The target was a YraN family protein from Veillonella montpellierensis. Its binding site combined a helical face with neighbouring loops and strand, offering a mixture of aromatic, aliphatic and charged side chains.

The target sequence was: MDSKLFNKRWLGQHGEEKAVSYLIKKGYHILSTNYTCPFGEIDIIAMIDEMIVFVEVKTRTSIRYGIPIEAVNWKKRQHIKKTAFHYIDQEGLYDRNIRFDVIAIVVHDDDSYDIEHYEMCF

The starting design, a minibinder of 82 residues, was: MKKKTAQERVAEARRELREASPEDKERVHEAAREEFEKIVAAPDVSAEAVEALVDEPNLPPELRLRAALFLQMLEPPDPEDQ

All structures and binding changes described here were computed rather than measured, each outcome reflecting how a prediction rated the interface.

In the starting model, the binder's F36, F70 and M73 gathered around the target's helical F85, with M73 also reaching A84 and I98. The target's K82 donated hydrogen bonds to the binder's backbone at V40 and A42, and V40 rested against the target's F39. The binder's L65, R66 and L69 surrounded the target's loop residue Y94. R66 also formed a salt bridge with the target's D89, while the binder's R14 hydrogen-bonded to the backbone of Y94.

The first mutant combined F to S at position 36 with D to W at position 44, and predicted binding deteriorated sharply. No reliable pose emerged. The binder's F36, in helix 3, had lain against the target's F85, whereas D44, in a loop, had made no consistent contact. A small polar serine may have left the aromatic ring poorly covered, but the two substitutions could not be judged separately.

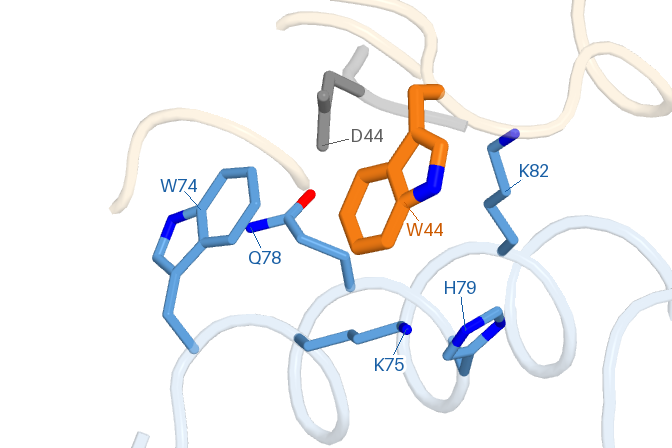
D to W at binder position 44, with the old side chain in gray, the new one in orange and the target's W74, K75, Q78, H79 and K82 in blue. The close-ups each come from a single predicted structure, whose polar contacts are dashed; the text follows the consensus of the predictions, so the two can differ.

With R to L at position 66, the binder was expected to bind far worse than the starting design, and it could not be placed with confidence. From helix 5, the arginine had touched the target's Y94 and paired with D89. Leucine can cover a ring but cannot balance a carboxylate, so the missing charge was a likely cause.

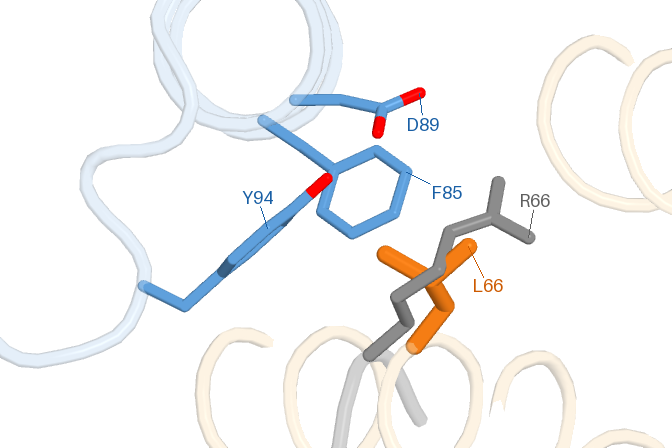
R to L at binder position 66, shown with the target's F85, D89 and Y94.

For P to Y at position 77, the predicted verdict was neutral. The proline, in the binder's tail loop, had no lasting contact, while the tyrosine lay against the target's M120 and F122. This added hydrophobic contact brought no evident benefit, and the substitution was not kept.

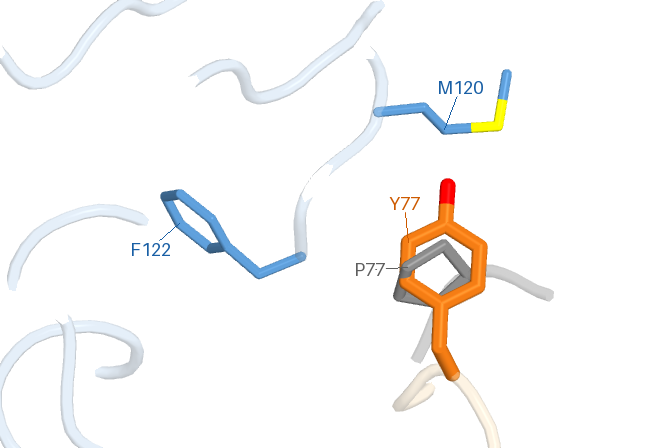
P to Y at binder position 77, shown with the target's M120 and F122.

Owing to F to W at position 36, the modelled complex weakened greatly and lost its well-defined pose. Tryptophan preserved the aromatic character of the side chain that had met the target's F85, but added bulk. The space beside that ring was probably too tight for an indole.

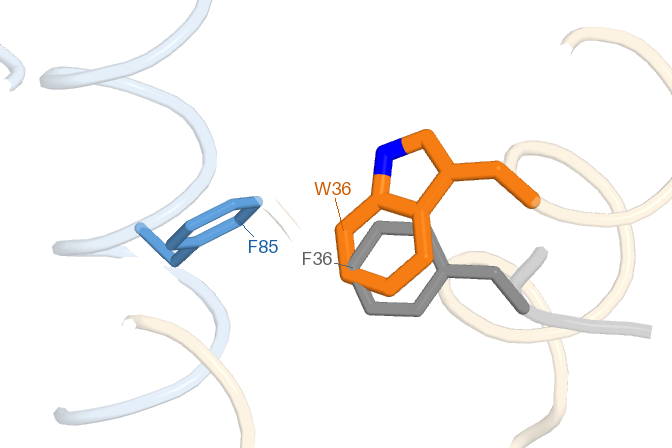
F to W at binder position 36, shown with the target's F85.

On substitution of V to Y at position 40, predicted binding fell steeply, with no dependable arrangement of the two chains. The valine, in helix 3, had touched the target's F39 while its backbone accepted a hydrogen bond from K82. Tyrosine has the same backbone, but its long ring may have pushed the partners out of register.

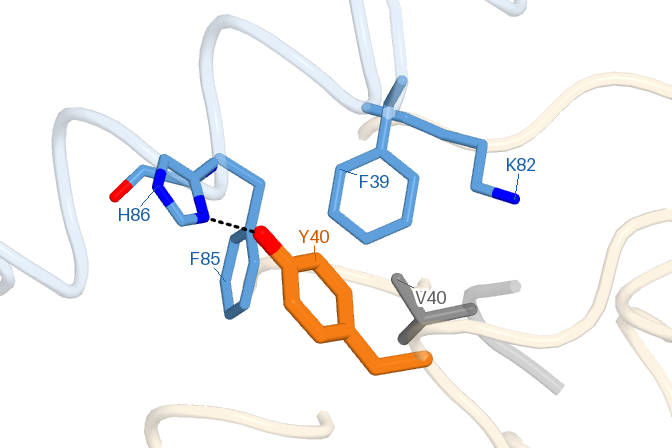
V to Y at binder position 40, shown with the target's F39, K82, F85 and H86.

As for F to L at position 36, the binder was predicted to bind better. Leucine only grazed the target's F85, but the binder's V40 now reached that ring, and R14 gained a hydrogen bond to the backbone of the target's R96. A somewhat smaller side chain that remained hydrophobic may have let the surfaces settle together, a reading consistent with the tryptophan and serine mutants. This became the best design so far, and L36 was carried forward.

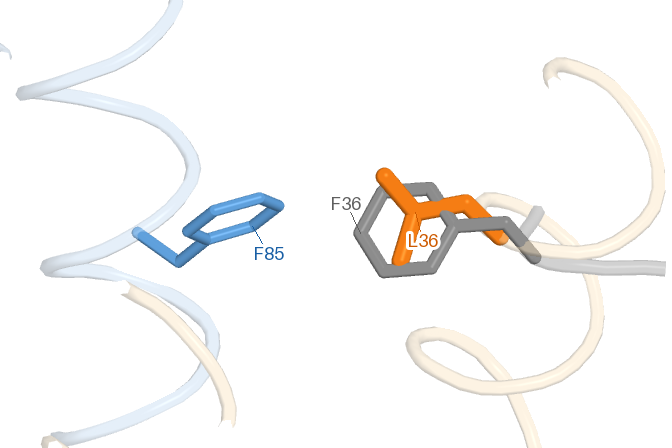
F to L at binder position 36, shown with the target's F85.

The predicted verdict on D to L at position 44 was neutral against the best design so far. The aspartate had just brushed the target's W74, and leucine made fuller contact with it. Although leucine suits an indole surface, this peripheral contact apparently mattered little, and D44 stayed.

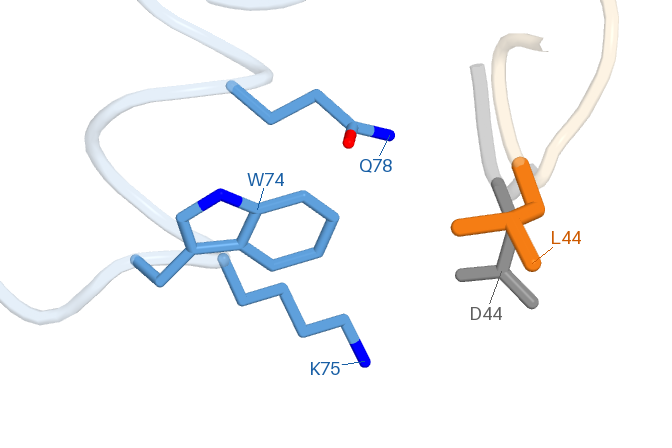
D to L at binder position 44, shown with the target's W74, K75 and Q78.

When R to L at position 66 was joined by P to E at position 77, the modelled complex became much weaker. No convincing pose was found. P77 had been free of regular contacts, whereas R66 had engaged the target's D89 and Y94. Since leucine at 66 had been damaging on its own, loss of the salt bridge was the likelier explanation.

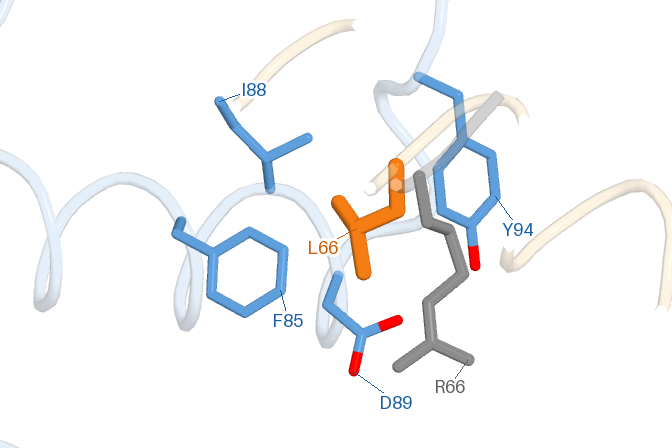
R to L at binder position 66, shown with the target's F85, I88, D89 and Y94.

After R to M at position 14, predicted binding deteriorated severely and the binder's placement became uncertain. From helix 1, the arginine had lain along the target's D95 and hydrogen-bonded to the backbone at Y94 and R96. Methionine is also long and flexible, but its side chain donates no hydrogen bonds, which suggested that this loop needed the guanidinium group.

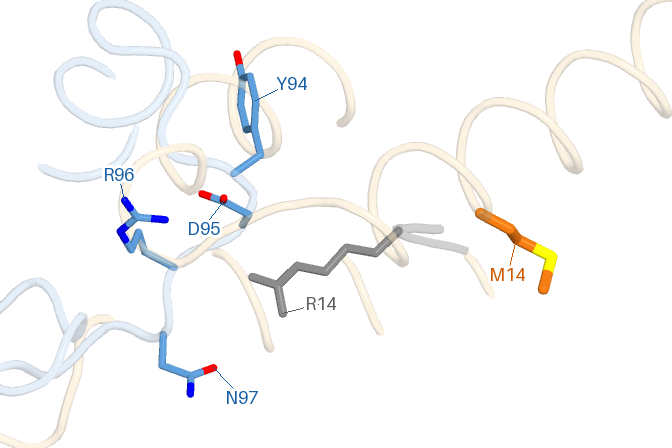
R to M at binder position 14, with the mutant laid onto the earlier design's pose beside the target's Y94, D95, R96 and N97.

With A to I at position 47 and R to L at position 66, the binder was expected to bind worse than the best design so far. Position 47, in helix 4, made no persistent contact before or after. L66 touched the target's F85, D89 and Y94 but could form no salt bridge. The binder's R33 paired with D89 instead, while L36 met the target's F85 and V40 met K82. The substitute ion pair may have softened the loss relative to the other L66 mutants, though the contacts did not reveal what part I47 played.

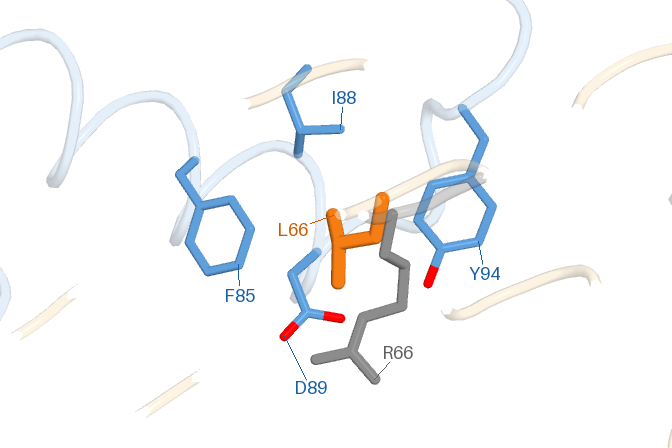
R to L at binder position 66, shown with the target's F85, I88, D89 and Y94.

For P to R at position 76 together with P to E at position 77, the predicted verdict was neutral. Neither proline had held a regular contact. The binder's R76 hydrogen-bonded to the backbone of the target's I98, and E77 touched the target's W74 and formed salt bridges with its R77 and K81. The charges were complementary, but the cost of desolvating them and ordering a flexible tail may have cancelled the gain. This mutant was set aside.

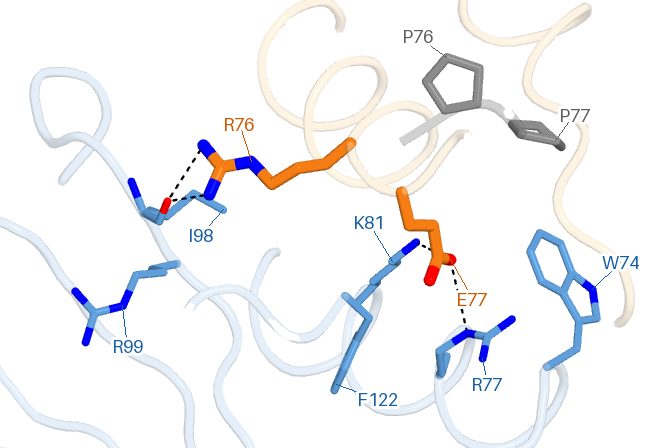
P to R at binder position 76 and P to E at position 77, with the old binder laid onto the new pose beside the target's W74, R77, K81, I98, R99 and F122.

Owing to E to K at position 62 and P to R at position 76, the modelled complex strengthened. Neither original residue had engaged the target consistently. Now K62, in helix 5, lay against the target's Y94, R76 lay against F122, and the binder's R66 added a contact with F85. Long cationic side chains suit aromatic faces, and reversing the charge at 62 may also have suited the target's nearby D89 and D95. Neither substitution was tested alone, so the credit belonged to the pair, and both entered the best design so far.

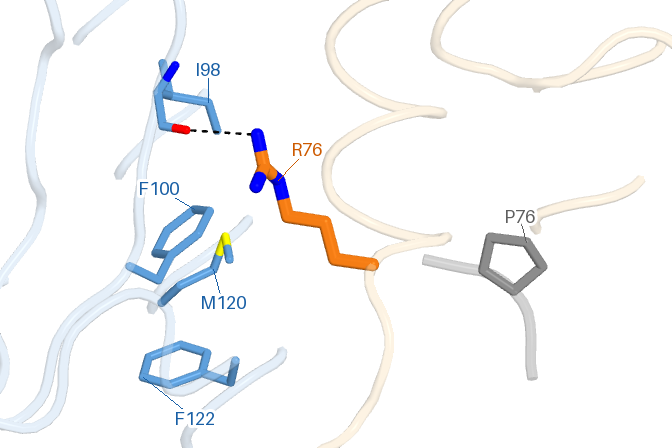
P to R at binder position 76, with the old binder laid onto the new pose beside the target's I98, F100, M120 and F122.

Following L to E at position 69, predicted binding dropped drastically, leaving no trustworthy pose. The leucine, in helix 5, had formed part of the hydrophobic wall around the target's Y94. Glutamate probably introduced a poorly solvated charge there, close to the target's acidic D95.

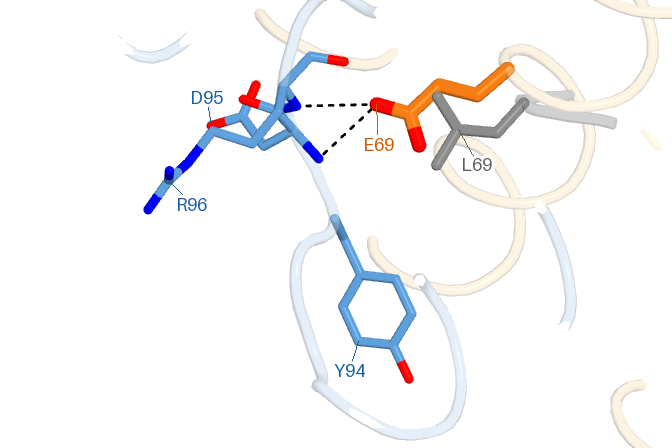
L to E at binder position 69, shown with the target's Y94, D95 and R96.

As for R to V at position 14 with P to Y at position 43, the binder was predicted to bind far worse, and its position could not be resolved. The loop residue P43 had only skimmed the target's K82. Valine, like methionine, could not reproduce the hydrogen bonds from R14 to the target's backbone at Y94 and R96. That loss seemed sufficient, although the tyrosine might have contributed.

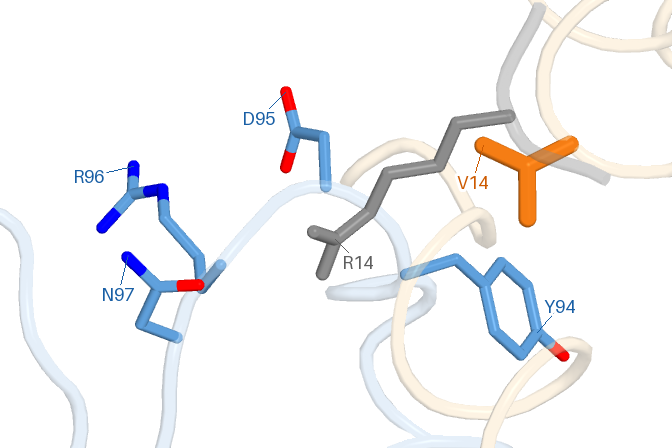
R to V at binder position 14, with the mutant laid onto the earlier design's pose beside the target's Y94, D95, R96 and N97.

The predicted verdict on R to K at position 76 was neutral, and arginine was retained. Lysine kept the charge but lost the contact with the target's F122, which therefore appeared dispensable. This hinted, without proving it, that K62 had mattered more in the earlier pair.

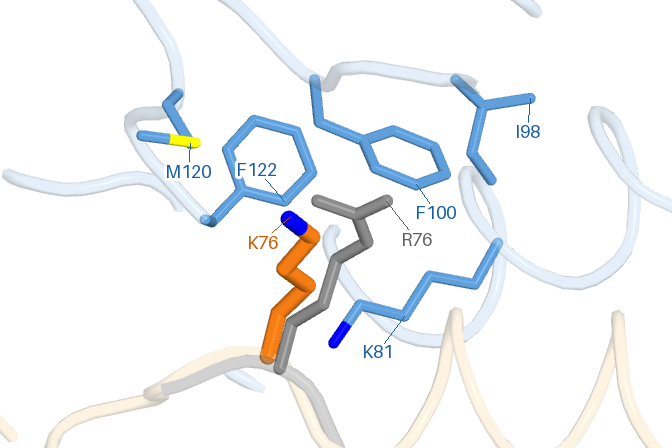
R to K at binder position 76, shown with the target's K81, I98, F100, M120 and F122.

With A to L at position 41 and D to L at position 78, the modelled complex weakened greatly. L41, in helix 3, touched the target's F39 as alanine had, but the binder's V40 lost its contact with that ring. Position 78, in the tail, stayed unengaged, while the binder's P77 gained a contact with the target's F122. The larger leucine may have displaced V40 from F39, but these modest shifts did not explain so large a decline, and neither substitution was isolated.

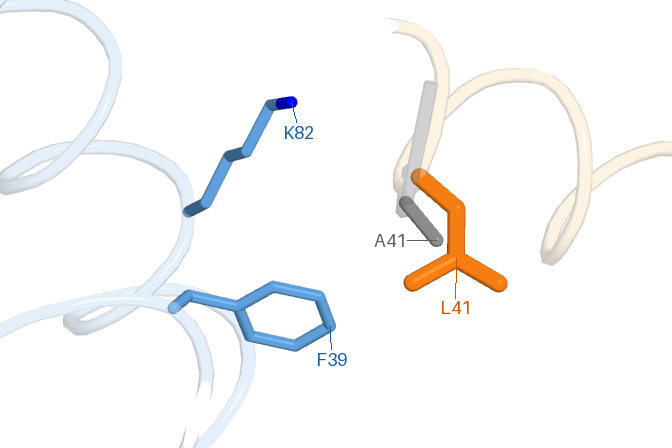
A to L at binder position 41, shown with the target's F39 and K82.

The best design overall carried F to L at position 36, E to K at position 62 and P to R at position 76. It had a confidently modelled interface and was predicted to bind far better than the starting design.

Its sequence was: MKKKTAQERVAEARRELREASPEDKERVHEAAREELEKIVAAPDVSAEAVEALVDEPNLPPKLRLRAALFLQMLERPDPEDQ

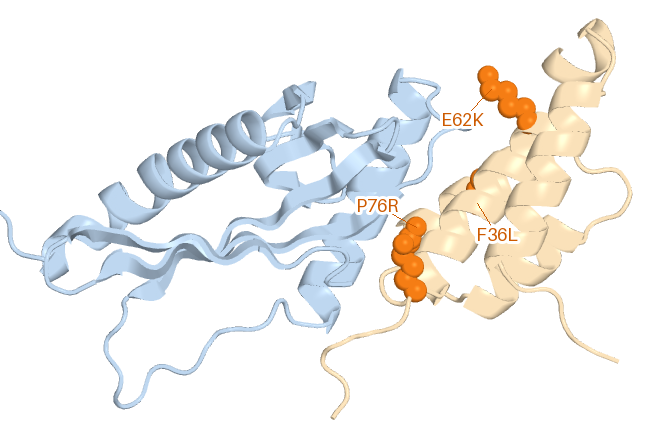
The whole final complex, with the target in pale blue, the binder in pale orange and the side chains that differ from the start as orange spheres.

The predictions favored a binder that held both the target's helix around F85 and its loop around Y94. At the loop, they favored arginine at binder position 14 to hydrogen-bond to the backbone, leucine at 69 beside Y94, and arginine at 66 to pair with D89. Lysine at 62 and arginine at 76 were favored together, although lysine served about equally well at 76. At the helix, they favored the moderate, nonpolar leucine at 36 and the compact valine at 40, with backbone hydrogen bonds to K82 preserved and, less certainly, alanine at 41. The binder's L65, F70 and M73 supplied hydrophobic contacts but were never varied.

The changes to avoid were bulkier aromatics at 36 or 40, an acidic side chain at 69, and hydrophobic replacements for the arginines at 14 and 66. Extra contacts from positions 44 and 77 brought no predicted gain, suggesting that a close fit in the centre of this site counted for more than added contact at its rim.